Q: The target is the DUF3558 domain-containing protein from Mycobacteriaceae: MKRAWTIAMAGLAILVAVSCNPGADSEQGGNKIMEPTPVKMSEALRVTTENLAFVTAEKVEPGVNDVERMGCRTSYNSALPEGPPWWLRLQRDFANPTPELIAAVLERLESLSSKGFHRQESKRPEPEPVNSRTYRDGAGYIVSAREDVRGNGIHVYVVTSSSPCADED

The starting minibinder is: DFDEIERYLFLAKERGDDDFKKVLDNLVRVLFERYGKKVKNPEKFKKVLEELRKNPEDFEEIREYLEELKELI

Modelled complex:
């Protein structure tokens, strides 16, 4: 009566490391790009508008075509993030900005620290003078300014204000 | 649509390095899964994706990599 039911396991991992794929993220965990928050779109728009108005020292009344929205969810089958939720973005361009305009915007950006914003630092050195900056608060609201030269050679100072991800109302 | 991808990468980079990296990682994964075995030169496609994933500092360099990917597909 044969009772040796032991097969020595050649241990083998089937290891299939997923083939070496430089584009693949080895962590296939979440497909979340930006976390949703409990903020509603109407509040996100109001705060984003207020932040832009503060930094530019302008009254801001965005029309329907002024508000850009971008998806907050990744999906396995889409190269682009999708919504809902959405984050909102407003932009104000200043053509041929004076140094005084730039300095004023930077001063108001810096003053956002009294409202819980922190300057996001680049991991790489930026050339002086540093007129391009980004500030973010704890709720995920962001205000930034950058220098740009458009294809027609015009110098532009671009101020943007954006929201965290927001649910539809 | 590569124009829309370029726009979104720009906007994500504007938000900050952490947000940009998340968008970029997902983009690279999707492009490789969708096209990685179908392009005429898979090794070059893989190499360009590797360079793009290094998060080039200059956005013009990112645009050049995207154009290269588009031509390989």
């Amino acid at each position: 009566m044969k009772r040796a039911w032991t097969i020595a396991m050649a241990g083998l991992a089937i290891l299939v490391a997923v083939s070496c794929n430089p584009g693949a993220d080895s962590e296939q965990g979440g497909n979340k790009i930006m976390e949703p928050t409990p903020v509603k779109m109407s509040e996100a728009l109001r705060v984003t508008t207020e932040n832009l108005a503060f930094v530019t020292a302008e009254k801001v009344e965005p029309g329907v075509n002024d508000v850009e929205r971008m998806g907050c969810r990744t999906s396995y089958n889409s190269a682009l993030p999708e919504g809902p939720p959405w984050w909102l973005r407003l932009q104000r361009d200043f053509a041929n900005p004076t140094p005084e305009l730039i300095a004023a915007v930077l001063e108001r950006l810096e003053s956002l620290s009294s409202k819980g914003f922190h300057r996001q630092e680049s991991k790489r050195p930026e050339p002086e003078p540093v007129n391009s900056r980004t500030y973010r608060d704890g709720a995920g609201y962001i205000v930034s300014a950058r220098e740009d030269v458009r294809g027609n050679g015009i110098h532009v100072y671009v101020v943007t204000s954006s929201s965290p991800c927001a649910d539809e109302d | 649509d590569f124009d829309e991808i370029e726009r979104y990468l720009f906007l994500a980079k504007e938000r900050g390095d952490d947000d940009f990296k998340k968008v970029l990682d997902n983009l690279v994964r999707v492009l490789f899964e969708r096209y990685g075995k179908k392009v005429k030169n898979p090794e070059k496609f893989k190499k360009v994706l590797e360079e793009l994933r290094k998060n080039p500092e200059d956005f013009e360099e990112i645009r050049e990599y995207l154009e290269e990917l588009k031509e390989l597909i």

A: The structures and binding effects that follow are computed, not measured.

Q: What does p.Glu4Lys+p.Arg15Asp do? Binder Glu4 rests on target Leu80. Binder Arg15 lies against target Met34, Trp87 and Ile142, near Arg136, and hydrogen-bonds to Ser162 and the Ser163 backbone.

A: Predicted affinity falls, and the starting design remains the running best. The mutant has no reliable placement. Aspartate may be too short to replace arginine's contacts, but the edits cannot be separated here.

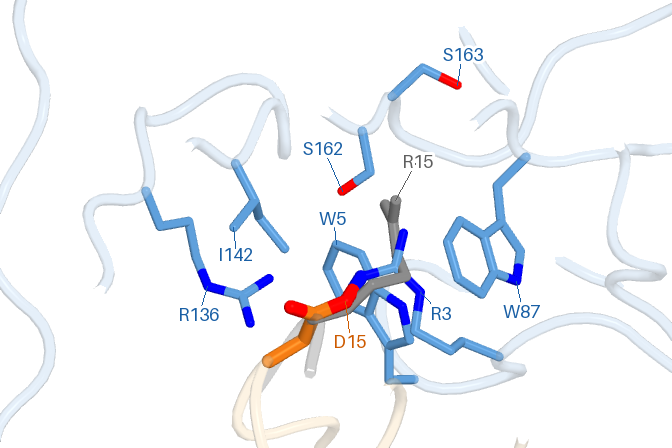
The p.Arg15Asp edit near target Trp87, Arg136, Ile142 and Ser162, with the old side chain gray, the new one orange and target residues blue. Here and below, any dashes link polar atoms that lie close in one sampled model; the description keeps to bonds found in a majority of the models.

Q: And p.Glu14Trp+p.Glu50Trp? Binder Glu14 forms salt bridges with target Arg89 and Arg146 and touches Thr160; binder Glu50 has no lasting contact.

A: This mutant is expected to be a much weaker binder and is dropped. Its position on the target is uncertain. Replacing an acid between arginines with a bulky, neutral ring is the likelier cause.

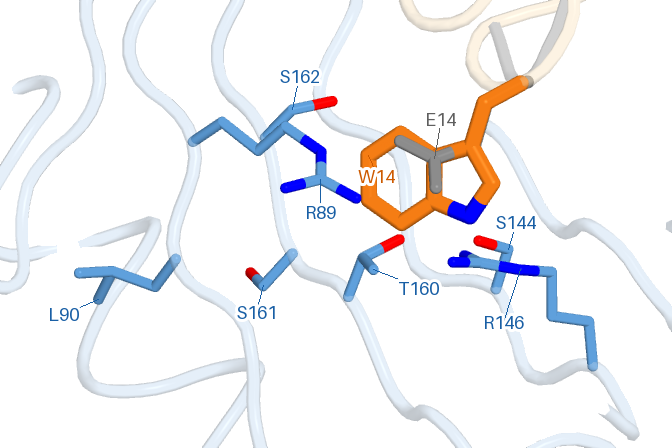
The p.Glu14Trp edit, laid onto the earlier pose, near target Arg89, Arg146 and Thr160.

Q: What about p.Glu4Lys+p.Lys22Gly, where binder Glu4 touches target Leu80 and binder Lys22 touches target Ile33?

A: The pair is predicted to be tolerated, without gain, and is not kept. Lys4 still meets Leu80, while Gly22 grazes target Thr74. That suggests Asp15 was the main problem in the first mutant.

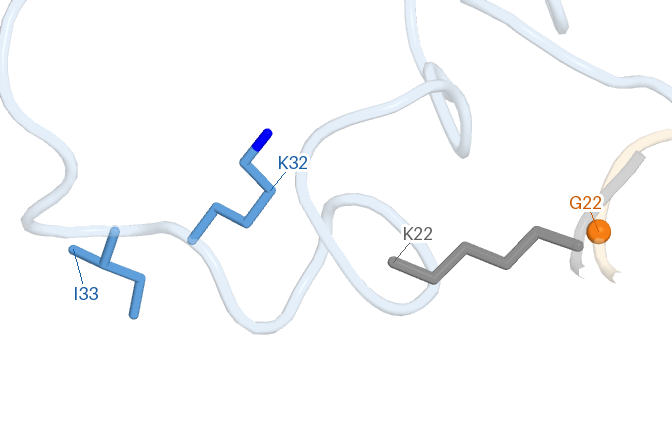
The p.Lys22Gly edit beside target Lys32 and Ile33.

Q: How does p.Glu14Gln fare, at the binder position that pairs with target Arg89 and Arg146?

A: The modelled interaction gets weaker, so Glu14 stays. No dependable pose emerges. Glutamine has nearly glutamate's shape but cannot form salt bridges, so the charge itself appears to matter.

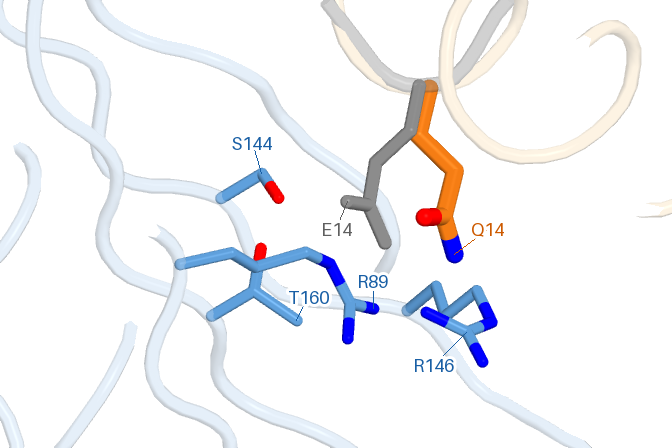
The p.Glu14Gln edit, laid onto the earlier pose, near target Arg89 and Arg146.

Q: What happens with p.Arg15Leu+p.Glu50Leu? Binder Arg15 covers target Trp87 and Ile142 and bonds to Ser162 and Ser163; binder Glu50 is free.

A: By the model, this mutant is less likely to bind, and it is discarded. The binder shifts, with Leu15 against target Met34, Met70 and Trp87, and Leu50 against target Val16. Leucine, like aspartate, lacks arginine's reach and hydrogen-bond donors, which may explain the loss.

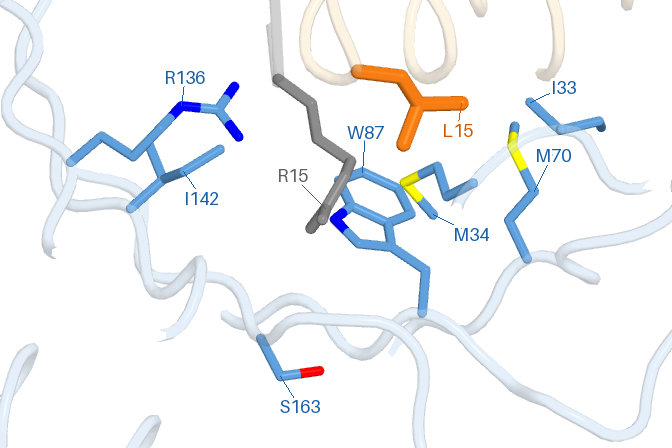
The p.Arg15Leu edit among target Met34, Met70, Trp87 and Ile142.

Q: And p.Glu14Ser, again replacing the binder's partner for target Arg89 and Arg146?

A: Predicted affinity falls, leaving the running best unchanged. The binder finds no convincing placement. Small, medium and large neutral residues all lose here, which points to charge more than size.

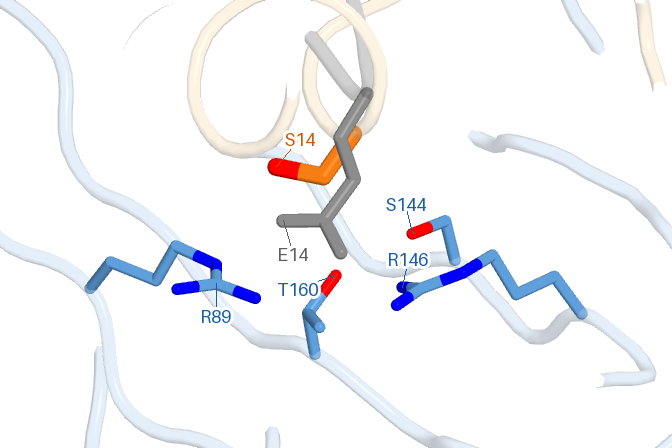
The p.Glu14Ser edit near target Arg89, Arg146 and Thr160.

Q: What about p.Leu27Met+p.Phe32Tyr? Binder Leu27 just brushes target Ala79, and binder Phe32 makes no regular contact.

A: Predicted affinity holds about level, and neither edit is kept. Met27 settles on Ala79 and Tyr32 stays clear, but the pose moves and binder Glu33 loses target Tyr76. Gain and loss may cancel.

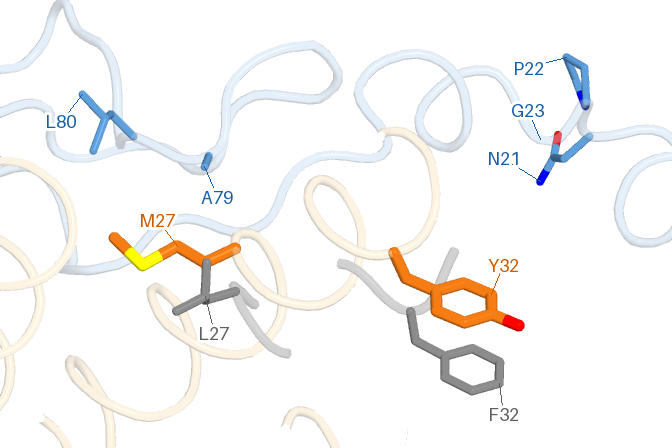
The p.Leu27Met+p.Phe32Tyr edits, shown with target Pro22, Ala79 and Leu80.

Q: And p.Asp17Ser+p.Lys46Ala? Binder Asp17 skims target Lys123, while binder Lys46 has no stable partner.

A: The modelled interaction hardly changes, so the starting design stands. Despite a shift in pose, Ser17 also only skims Lys123 and Ala46 stays free. Neither position seems to contribute much here.

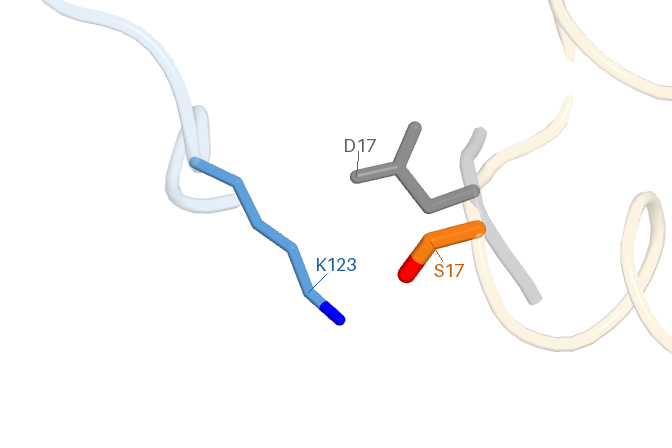
The p.Asp17Ser edit beside target Lys123.

Q: What does p.Leu11Asn+p.Glu33Arg do? Binder Leu11 sits on target Met70, Trp87 and Arg89; binder Glu33 touches and hydrogen-bonds to target Tyr76.

A: Predicted affinity rises, and this mutant becomes the running best. Asn11 keeps leucine's neighbours and adds hydrogen bonds to target Glu68 and Arg89. Arg33 lies on Tyr76 and bonds to its backbone. As the pose adjusts, binder Asp18 pairs with target Lys123. An amide both donates and accepts hydrogen bonds, plausibly suiting this partly charged patch, though either edit could drive the gain.

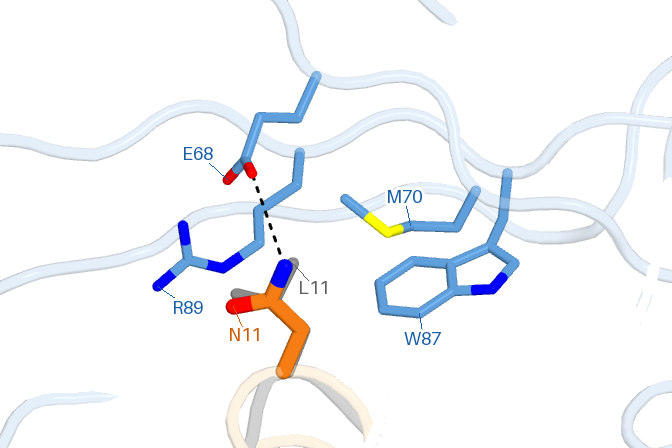
The p.Leu11Asn edit among target Glu68, Met70, Trp87 and Arg89.

Q: On that background, what about p.Glu14His+p.Leu27Met? Binder Glu14 still bridges target Arg89 and Arg146, and binder Leu27 now rests on target Ala79.

A: The pair is predicted to be damaging and is not kept. His14 touches target Trp87, Arg89 and Thr160 and bonds to Ser162, but the salt bridges vanish. Met27 scarcely reaches Ala79, and binder Tyr8 loses hydrogen bonds to target Trp87 and the Gly71 backbone. Since Met27 was tolerated earlier, the missing charge is the likelier cause.

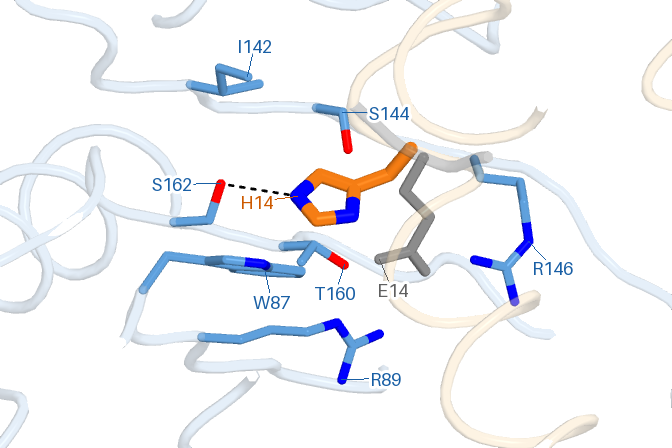
The p.Glu14His edit near target Trp87, Arg89, Arg146 and Ser162.

Q: And p.Leu27Phe+p.Leu49Arg? Binder Leu27 contacts target Ala79; binder Leu49 has no steady partner.

A: This mutant is expected to bind about equally well, so the running best stays. Phe27 keeps Ala79, and Arg49 grazes target Gly11. Binder Tyr8 loses its hydrogen bonds, perhaps offset as binder Val23 meets target Pro81 and binder Arg29 bonds to the target's Ser75 backbone.

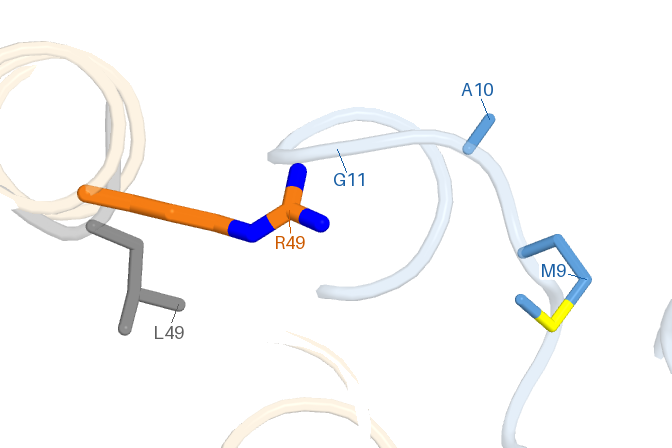
The p.Leu49Arg edit near target Met9, Ala10 and Gly11, with the old binder laid onto the new pose.

Q: What about p.Val23Arg+p.Leu24Ile? Binder Val23 leans on target Ile33, and binder Leu24 has no lasting contact.

A: The modelled interaction gets weaker, and both edits are dropped. Arg23 bonds to the backbone of target Gly71 and Cys72 and touches Pro81; Ile24 stays clear. Binder Ile5 slides from target Leu80 to Ala79, and binder Tyr8 loses its hydrogen bonds. The long arginine may displace the first helix, costing more than it adds.

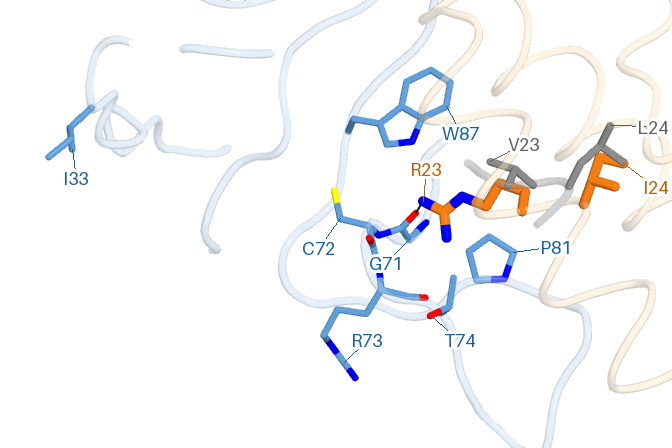
The p.Val23Arg+p.Leu24Ile edits, shown with target Ile33, Gly71, Cys72 and Pro81.

Q: And p.Glu4Lys+p.Arg29Asn? Binder Glu4 now only brushes target Leu80, while binder Arg29 forms a salt bridge with target Asp25.

A: This mutant is more likely to bind, by the model, and takes over as the running best. Lys4 rests on Leu80, Asn29 grazes target Gly23, and binder Ile5 gains target Ala79. Yet the Asp25 and Lys123 salt bridges go, as does the contact between binder Asn11 and target Met70. The contacts do not readily explain the gain, and neither edit is isolated.

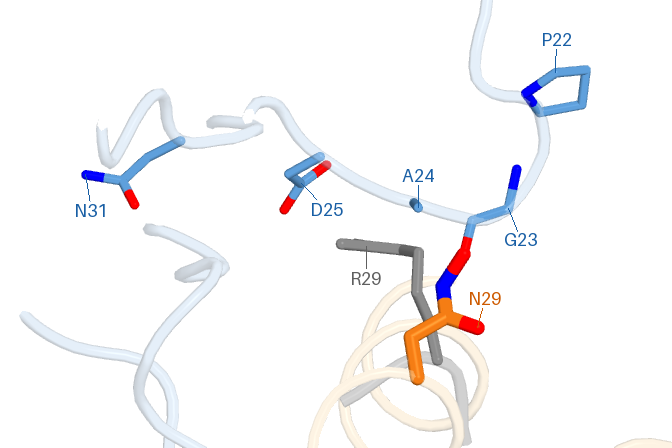
The p.Arg29Asn edit near target Gly23 and Asp25.

Q: What does p.Asn11Phe+p.Asp17Glu do? Binder Asn11 bonds to target Glu68 and Arg89 beside Trp87; binder Asp17 touches target Lys123.

A: Predicted affinity falls, so neither edit is carried forward. Phe11 spreads over target Met70, Trp87, Leu88, Arg89 and Ser162, and Glu17 keeps Lys123. Asparagine's hydrogen bonds are gone, and binder Tyr8 loses target Gly71 and Trp87. This site seems to prefer a compact polar residue to a broad hydrophobic one.

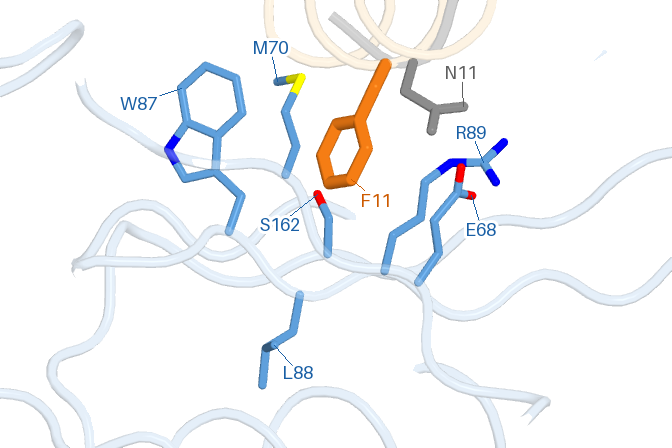
The p.Asn11Phe edit among target Glu68, Met70, Trp87 and Arg89.

Q: How about p.Arg7Glu? Binder Arg7 forms a salt bridge with target Glu68 but sits near the like-charged target Arg89.

A: A weaker binder is expected, and Arg7 stays. Glu7 faces the negative Glu68 without pairing with Arg89, and the shifted binder loses the bridge from its Asp19 to target Arg136. Turning attraction into repulsion probably accounts for the loss.

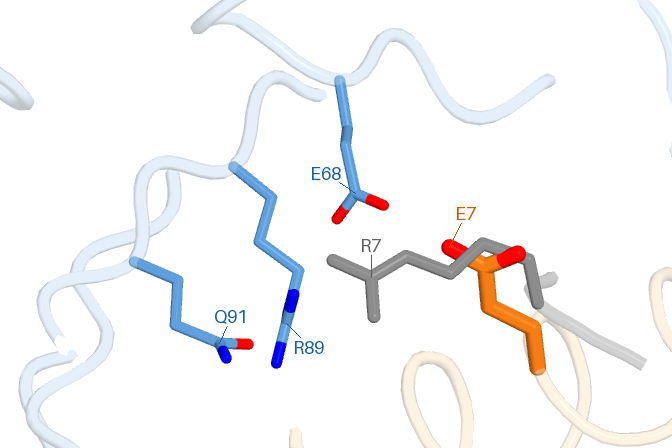
The p.Arg7Glu edit near target Glu68 and Arg89.

Q: And p.Arg34Lys+p.Phe59Glu? Binder Arg34 bonds to the backbone of target Asn77; binder Phe59 has no regular contact.

A: These edits are predicted to be tolerated, with no advantage, and are not kept. Lys34 makes the same bond, so either basic residue seems adequate. Glu59 hardly reaches target Arg146, which binder Phe10 no longer touches.

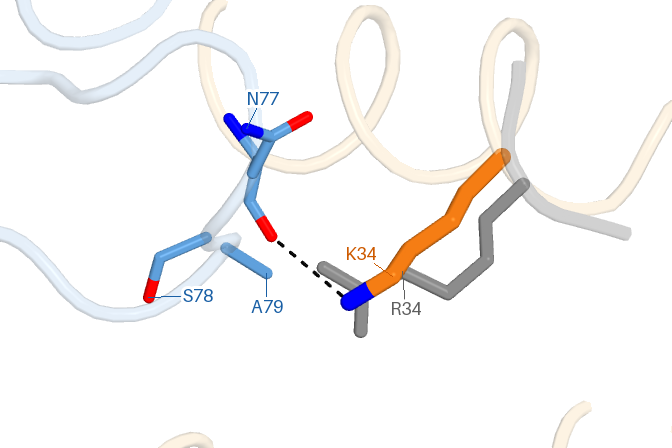
The p.Arg34Lys edit beside target Asn77, Ser78 and Ala79.

Q: What about p.Val30Trp, where binder Val30 sits on target Ser78 and Ala79?

A: The edit is predicted to be advantageous and joins the running best. Trp30 covers those residues and extends to target Asn77. The pose shifts, loosening binder Lys4 from target Leu80, Ile5 from Ala79 and Tyr8's packing from Trp87. The broad ring probably fits this loop of small side chains well enough to outweigh those losses.

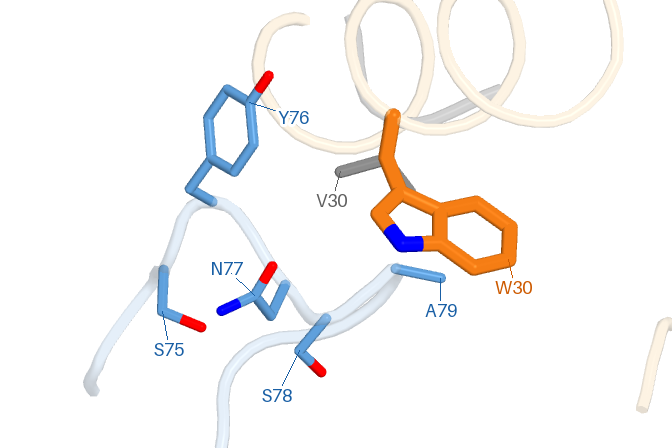
The p.Val30Trp edit against target Asn77, Ser78 and Ala79.

Q: Which design is best overall?

A: That mutant, carrying p.Glu4Lys+p.Leu11Asn+p.Arg29Asn+p.Val30Trp+p.Glu33Arg. It has a confidently modelled interface and is expected to be a much stronger binder than the start: DFDKIERYLFNAKERGDDDFKKVLDNLVNWLFRRYGKKVKNPEKFKKVLEELRKNPEDFEEIREYLEELKELI

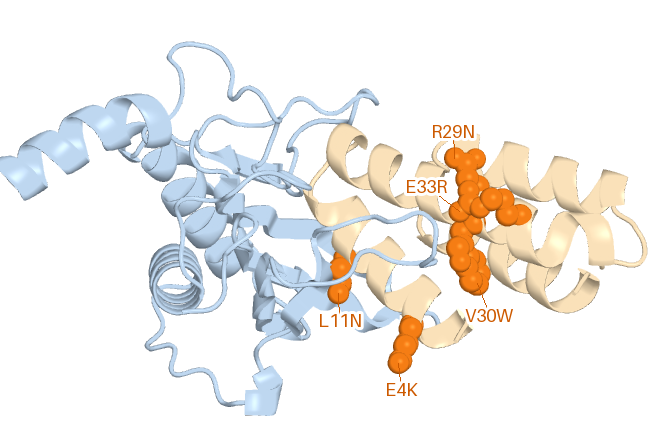
The whole final complex, with the target pale blue, the binder pale orange and the changed side chains as orange spheres.

Q: What does this target want from a binder?

A: Along the binder's first helix, the predictions favor matching the charges on the target's strands: Glu14 between target Arg89 and Arg146, Arg7 opposite Glu68, and a compact amide, Asn11, bonding to Glu68 and Arg89. Binder Arg15 supplies a long side chain that crosses target Trp87 and Ile142 to bond with Ser162 and Ser163. Binder Ile5 and Tyr8 cover the hydrophobic patch of target Met70, Leu80 and Pro81.

On the second helix, they favor a large aromatic at position 30 over target Asn77 to Ala79. Binder Asn26 and Arg33 bond to that loop's backbone, binder Asp19 pairs with target Arg136, and position 27 accepts several hydrophobic residues.

The predictions argue against a neutral residue at binder position 14 or an acid at 7. Less certainly, because those edits came in pairs, they disfavor shortening Arg15 or adding bulk at 11 or 23, where new contacts come at the expense of existing ones.